Client: The target is small ribosomal subunit protein bS20 from the PVC group: MPHHQAQKKSLRQDAKRYERNRSAKSRVRTLEKKLRATLAKGDVEGARAQFKDVQKALDHAKSRKLLKAETVSRKKGQLAKHVNALAASSAQ

The starting nanobody, numbered sequentially, is: QVQLVESGGGLVQPGGSLRLSCAASGFPFIMMSFAWFRQAPGKEREGVSWLPSLGGRATYVDSVKDRFTISRHNANNTVYLQMNMLKPEDTAIYYCAAYVGLYEDDVNLDYAYWGQGTQVTVSS

Predicted complex (target, then binder):
């Protein structure tokens, strides 16, 4: 009966993976919304800090294969452009 | 205070063209993404075209693709919608909206600012 025990362990691991994946997706969405609000307020230092948080969340989602590496790289690049543009506009 | 002012609407015959303008003030123009929406009589407002900040790629709803072109002119803080080959079903009030989009395909409007709208009527 080893096949039945292996199936039961796999099902428990699938359930844990599903919940971690759901939490990781929710974390990314939450942090993106927070960063968007901070950019709209013109808060450069807040945006810089939140950009780091979004990068970490994107990397975490990539490691769990929730997002492709190409997608994560593109999103990071686009976020960096926004933060840098805000910083440049505030320096004037 | 963010302000958006649309202009360029009017009455045009089927097959004709119009160019709508959206003058923006009160915020860093390059940081904002823009969109055009329209609302026909008795219908819900619908998105027409989107232009992300920082040189992102424009996108369009299928019904206007290849007929409408959204663009921005940073020197005068103005967004345009060139509408060619107009049809009676394009008749609507057209609204300009501005928002902070994080990505080129981001159409989240949680922080959107809206203009007053400009009427476009396509009729013989």
């Amino acid at each position: 009966m080893p096949h039945h025990q292996a199936q039961k362990k796999s099902l428990r691991q699938d359930a844990k993976r599903y919940e971690r994946n759901r939490s990781a997706k929710s974390r990314v969405r939450t942090l993106e919304k927070k960063l968007r609000a901070t950019l709209a307020k013109g808060d450069v230092e807040g945006a810089r800090a939140q950009f780091k948080d979004v990068q970490k969340a994107l990397d975490h989602a990539k490691s769990r294969k929730l997002l492709k590496a190409e997608t994560v790289s593109r999103k990071k690049g686009q976020l960096a452009k926004h933060v840098n543009a805000l910083a440049a506009s505030s320096a004037q | 205070q963010v302000q958006l002012v649309e202009s360029g609407g009017g009455l045009v015959q089927p097959g004709g063209s119009l160019r709508l303008s959206c003058a923006a003030s009160g915020f860093p123009f390059i940081m904002m993404s823009f969109a055009w929406f329209r609302q026909a009589p008795g219908k819900e407002r619908e998105g027409v075209s989107w232009l992300p900040s920082l040189g992102g790629r424009a996108t369009y709803v299928d019904s206007v693709k290849d007929r409408f072109t959204i663009s921005r002119h940073n020197a005068n803080n103005t967004v345009y919608l060139q509408m060619n080959m107009l049809k009676p079903e394009d008749t609507a009030i057209y609204y300009c909206a501005a928002y902070v989009g994080l990505y080129e395909d981001d159409v989240n409007l949680d922080y959107a600012y809206w203009g007053q709208g400009t009427q476009v009527t396509v009729s013989s």

Consultant: Every structure and binding outcome here is predicted rather than measured.

Client: The first design is G101Q, in the binder's CDR3. The glycine's backbone hydrogen-bonds to target H82. What happens?

Consultant: The modelled interface improves greatly, and this becomes the baseline. Q101 keeps the same backbone bond, while binder M32 gains contact with target A40. The glutamine side chain has no target partner, so the benefit may be indirect, perhaps from restraining a flexible loop.

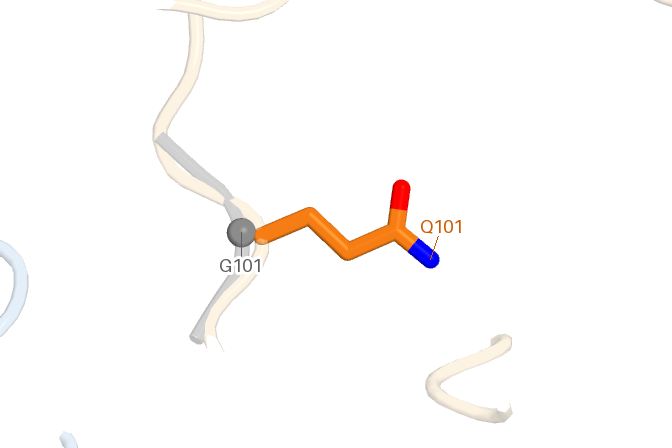
G101Q, with the old residue gray and the new orange; target residues, blue in close-ups, are too distant to appear here. Throughout, dashed lines are the polar contacts of just the one model drawn; some don't hold up in repeat predictions, and the text doesn't count them.

Client: Binder Y103 lies against target E32, K75, Q78 and L79, and hydrogen-bonds to E32. What about Y103F?

Consultant: Computed binding goes down, so tyrosine stays. Phenylalanine touches the same residues but lacks the hydroxyl that bonds to E32, which probably accounts for the loss.

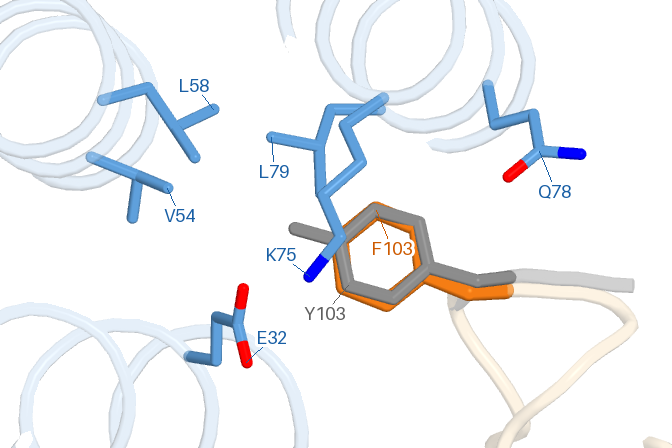
Y103F among target E32, K75, Q78 and L79.

Client: Next is I30V+L54T+Y103R. Besides Y103, this changes I30, which grazes target S89, and L54, which touches target K81, H82 and A85 and has a backbone hydrogen bond to K81.

Consultant: The combination is predicted to be severely damaging and is dropped. No reliable binding arrangement emerges, so there are no new contacts to interpret. Losing the tyrosine ring is a plausible cause, but the mutations cannot be separated.

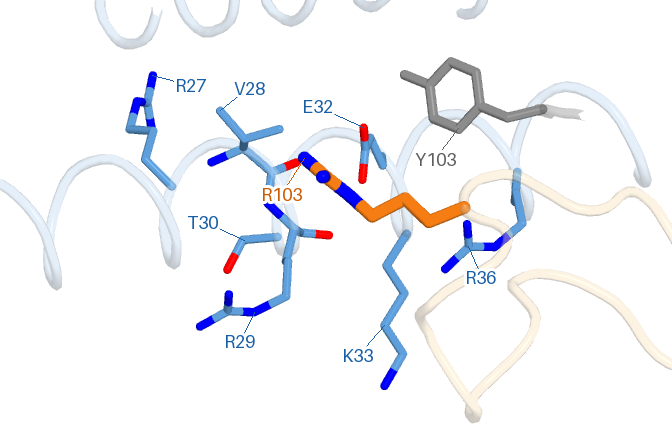
Y103R laid onto the baseline pose, near target R29, E32, K33 and R36.

Client: In CDR1, P28 rests against target A40, G42 and L86. How does P28V fare?

Consultant: It is expected to enhance affinity and joins the baseline. V28 still touches L86 and forms a main-chain hydrogen bond with the backbone of A40, which binder F27 now also contacts. Proline has no backbone NH to donate, so the gain may come from supplying one, or from letting the loop settle differently.

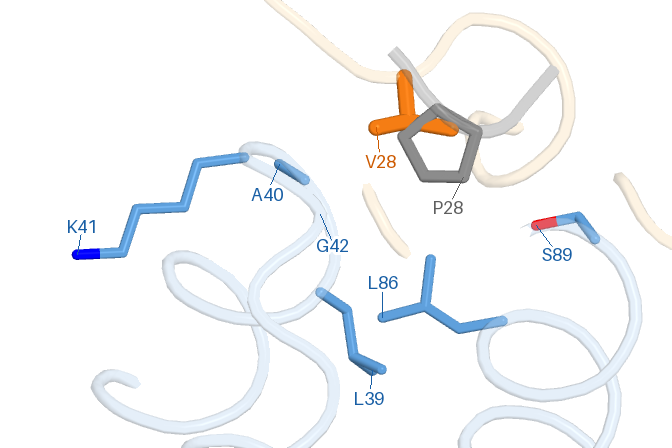
P28V beside target A40, G42 and L86.

Client: Q101 meets target H82 through its backbone. What does Q101E do?

Consultant: It is predicted to destabilize the complex, so glutamine remains. The H82 bond survives and binder L102 picks up target L35, but a baseline salt bridge between binder D105 and target R74 disappears. Another negative charge may unsettle an already acidic loop.

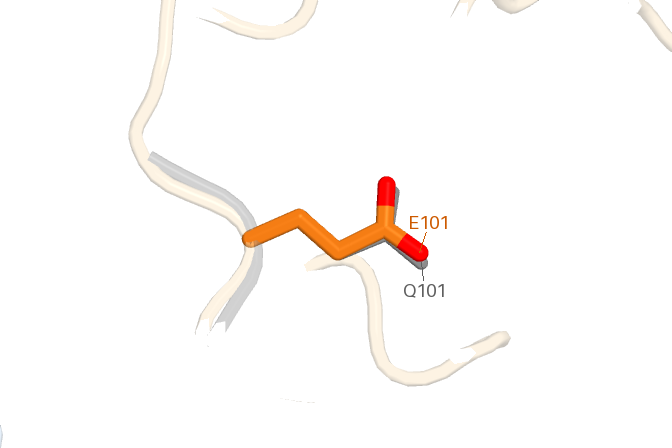
Q101E, with no target residue near enough to draw.

Client: And M32Y+L102A+D105E? M32 touches target A40, L102 sits against target E32, R36 and L79, and D105 pairs with target R74.

Consultant: The modelled interface deteriorates sharply, and the baseline stands. Y32 still touches A40, but the binder shifts: A102 contacts target K33 and bonds to it backbone to backbone, while E105 pairs with target K75 close to the like-charged E32. Binder V28 loses its bond to A40. Alanine may be too small to hold leucine's place, though it is not the only change.

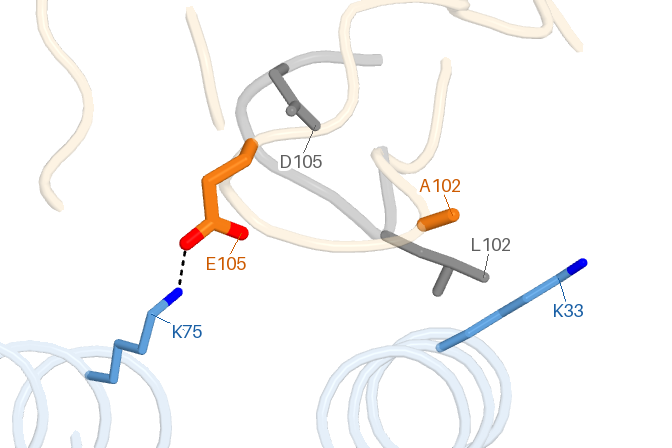
L102A+D105E near target K33 and K75, with the old binder laid onto the new pose.

Client: What about F27S+L102P+Y111R? F27 touches target A40, L102 has those same neighbours, and Y111 leans on target K33.

Consultant: Computed binding falls steeply, with no dependable placement of the binder, and nothing is kept. Proline could distort CDR3, serine removes a contacting ring, and arginine brings positive charge toward a lysine. Any of these might contribute.

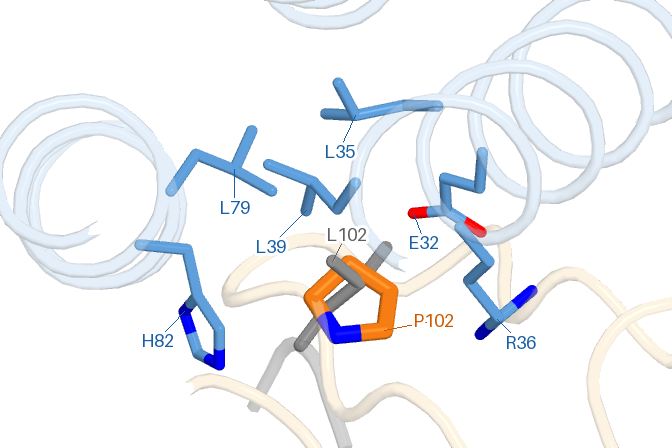
L102P laid onto the baseline pose, among target E32, L35, R36 and L79.

Client: Then comes L54R+L102F+D105Y. On the target, L54 covers K81, H82 and A85, L102 meets E32, R36 and L79, and D105 bridges to R74.

Consultant: This design is expected to reduce affinity greatly and is set aside. F102 reaches further, adding target L35, L39 and H82. However, R54 retains only A85, Y105 has no stable partner, and binder E104 loses its backbone bond to target Q78. The larger ring may displace the loop, or the other mutations may outweigh its added contact.

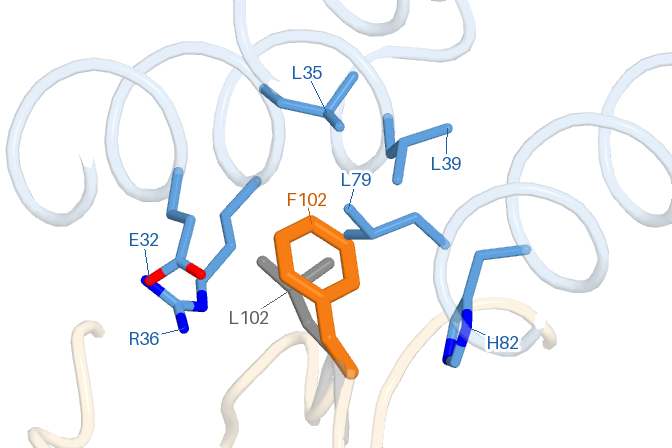
L102F amid target E32, L35, R36, L39, L79 and H82.

Client: L102H+Y103D+Y111W changes both residues lying against target E32 and L79, plus the tyrosine on target K33. What is the result?

Consultant: It is predicted to destabilize the complex badly, leaving the baseline unchanged. H102 only brushes target R36. D103 forms salt bridges with target R36 and K75 but sits near the negative E32, and W111 spreads over target R29, K33 and R36. The backbone bonds from binder Q101 and E104 are lost, although binder S53 and V100 gain bonds to target H82. The new charge pairs apparently cannot replace the packing of leucine and tyrosine.

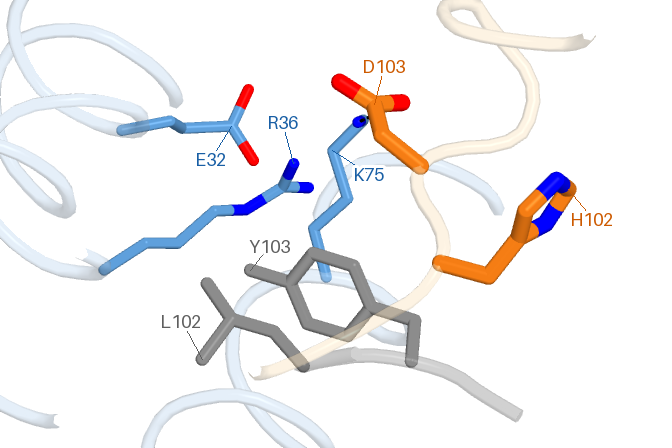
L102H+Y103D near target E32, R36 and K75, with the old binder laid onto the new pose.

Client: How about V100I+N108V+Y111D? V100 touches target R36 and A40, N108 just reaches R36, and Y111 rests on target K33.

Consultant: Computed binding goes up, and all three enter the baseline. The longer I100 adds target L39, V108 settles against R36, and D111 forms a salt bridge with R36, although binder D105 loses its bridge to target R74. Arginine has a hydrocarbon stem and a charged tip, so nonpolar neighbours plus an acid plausibly suit it. The credit belongs to the set.

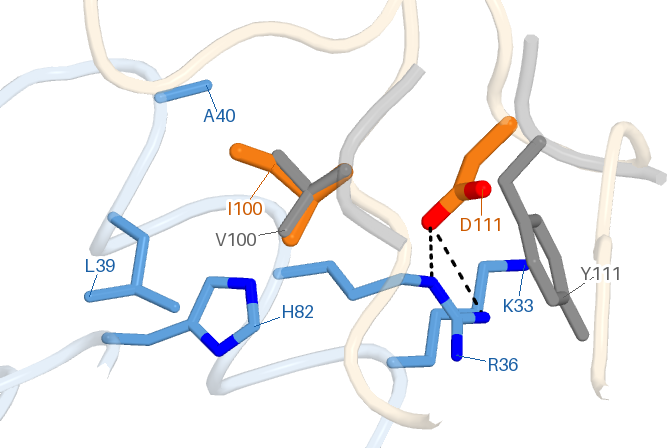
V100I+Y111D with target K33, R36, L39 and A40.

Client: Next is S53G+I100V+Y103L. S53 skims target H82, I100 touches target R36, L39 and A40, and Y103 still bonds to target E32 beside K75, Q78 and L79.

Consultant: The modelled interface deteriorates greatly, so none is adopted. G53 has no lasting contact, V100 gives up L39, and L103 keeps only K75 and Q78. Losing the E32 bond probably contributes, as with Y103F, and reduced packing may add to the cost.

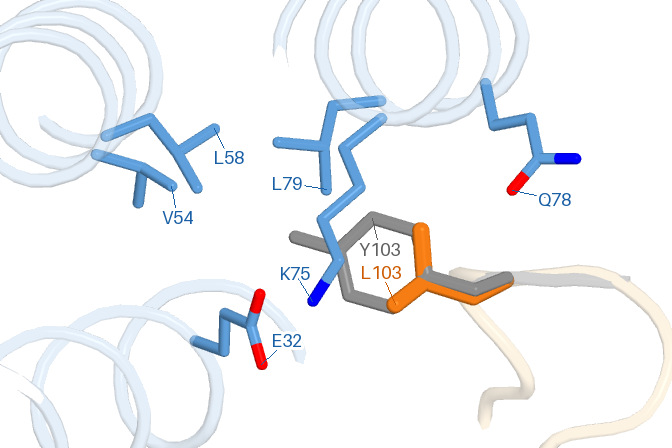
Y103L among target E32, K75, Q78 and L79.

Client: L54H+I100P+Y103F replaces the same two CDR3 residues, along with the leucine over target K81, H82 and A85. How does it do?

Consultant: It is predicted to be highly damaging, and the baseline holds. H54 hydrogen-bonds to H82 but leaves K81 and A85, P100 touches only target R36, and F103 cannot bond to target E32. CDR1 also loses contacts, despite binder M31 gaining target L39. The drop is larger than for Y103F alone earlier, suggesting that the other mutations add harm.

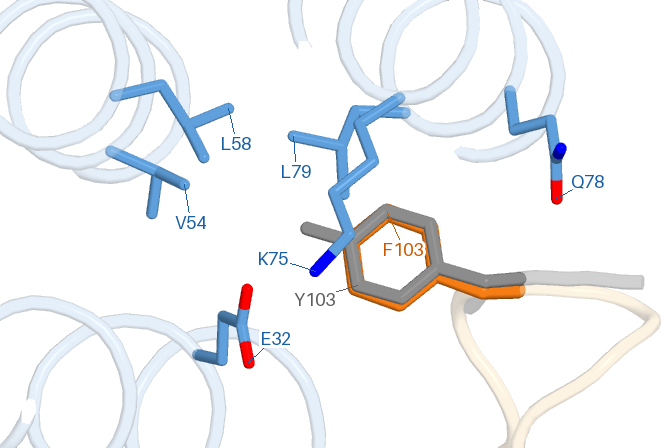
The Y103F part of this design, with target E32, K75, Q78 and L79.

Client: D111 has its salt bridge with target R36. What follows from D111R?

Consultant: Expected affinity is reduced, so aspartate stays. R111 loses the bridge and lies against the similarly charged target K33. This single mutation supports the idea that the basic patch prefers an acid to a base.

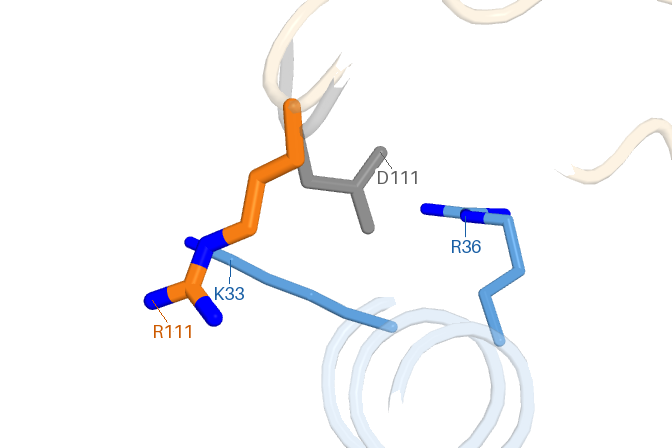
D111R beside target K33 and R36.

Client: And V28R+M31I+V108N? On the target, V28 bonds to the A40 backbone and touches L86, M31 lies along H82, A85 and L86, and V108 meets R36.

Consultant: Computed binding goes down, and these are not carried forward. R28 keeps L86 and hydrogen-bonds to target S89 and S90, but both it and binder F27 leave A40. I31 trades H82 for target L39, and N108 scarcely reaches R36. Salt bridges appear from binder D105 to target R74 and from binder D111 to target K33, yet the added polar contacts seem not to repay the lost backbone bond and packing.

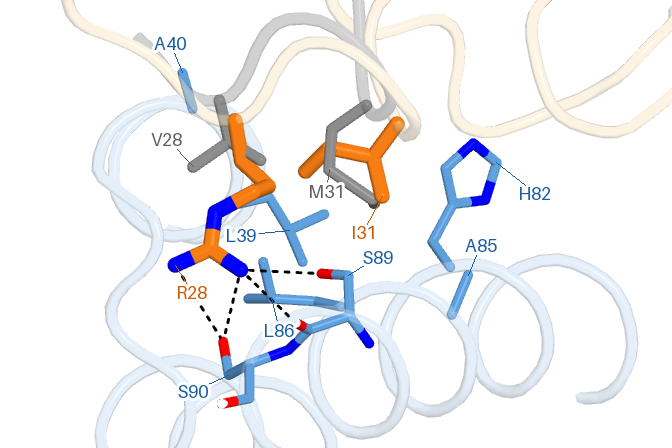
V28R+M31I near target A40, H82, L86, S89 and S90.

Client: I30 makes only glancing contact with target S89. What does I30V do alone?

Consultant: It is predicted to be tolerated, with no clear gain, so the baseline keeps isoleucine. V30 grazes S89 in the same way, and binder D111 gains contact with target K33. This position appears peripheral, which points to L54T or Y103R as the likelier trouble in the earlier combination.

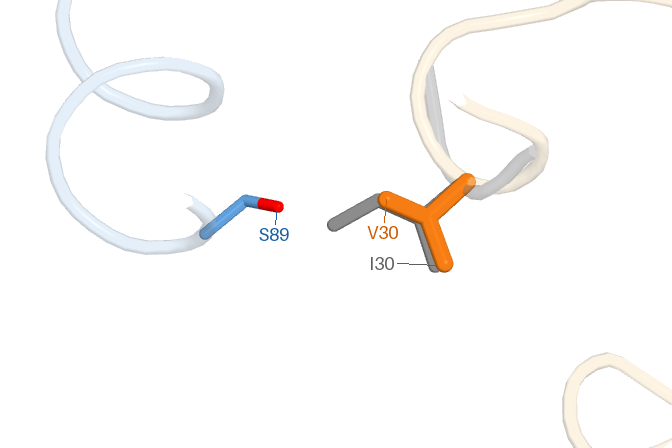
I30V next to target S89.

Client: What about F34M? That CDR1 phenylalanine has no consistent contact with the target.

Consultant: Computed binding is essentially unchanged, and F34 stays. Methionine does not engage the target either, which probably explains the indifference.

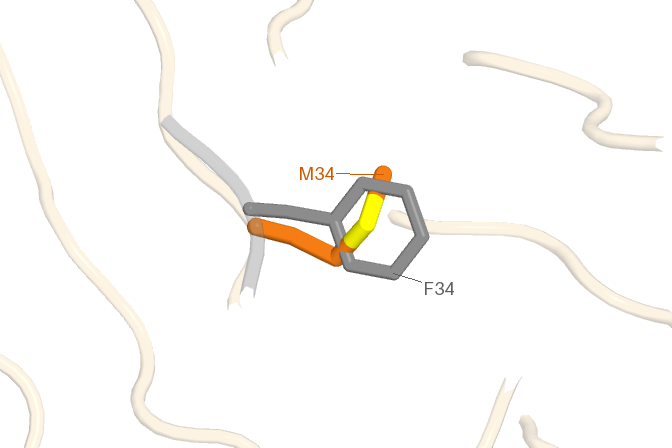
F34M, with no target residue within drawing range.

Client: Which design comes out best overall?

Consultant: The one carrying P28V+V100I+G101Q+N108V+Y111D. Its interface is confidently modelled, and its predicted binding is far better than at the start. Its sequence is: QVQLVESGGGLVQPGGSLRLSCAASGFVFIMMSFAWFRQAPGKEREGVSWLPSLGGRATYVDSVKDRFTISRHNANNTVYLQMNMLKPEDTAIYYCAAYIQLYEDDVVLDDAYWGQGTQVTVSS

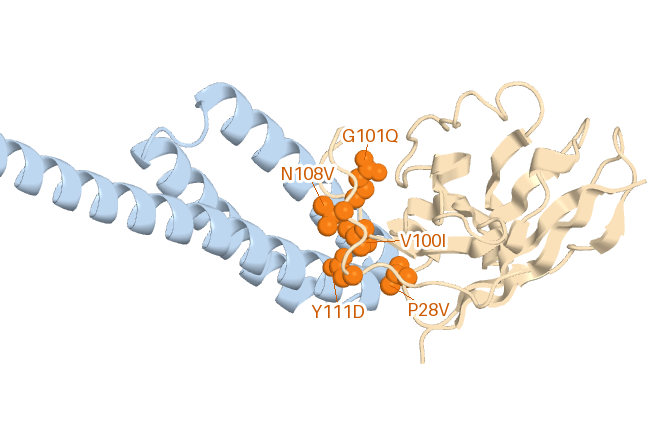
The whole final complex, with the target pale blue, the binder pale orange and the mutated side chains as orange spheres.

Client: So what does this target want from a binder?

Consultant: The predictions favor a CDR3 fitted closely against the target's helices. At its centre are leucine at binder 102, against target E32, R36 and L79, and tyrosine at 103, offering both a ring and a hydroxyl for E32. On either side, binder Q101 and E104 make backbone bonds to target H82 and Q78, and glutamine at 101 does better than glycine or glutamate. Around target R36, the favored set is nonpolar isoleucine at binder 100 and valine at 108, with aspartate at 111.

Outside CDR3, they favor mostly nonpolar contacts: binder F27 and M32 on target A40, binder M31 and L54 around target H82 and A85, and a valine at binder 28 whose backbone can bond to A40. Binder 30 and 34 accept the conservative changes tried.

They argue against removing the hydroxyl at binder 103, or placing positive charge at 111 or negative charge at 101. Every design replacing binder L54 or L102, or putting proline into CDR3, also fares far worse in the predictions, though always alongside other mutations. Extra salt bridges do not rescue designs that give up the central packing or backbone bonds.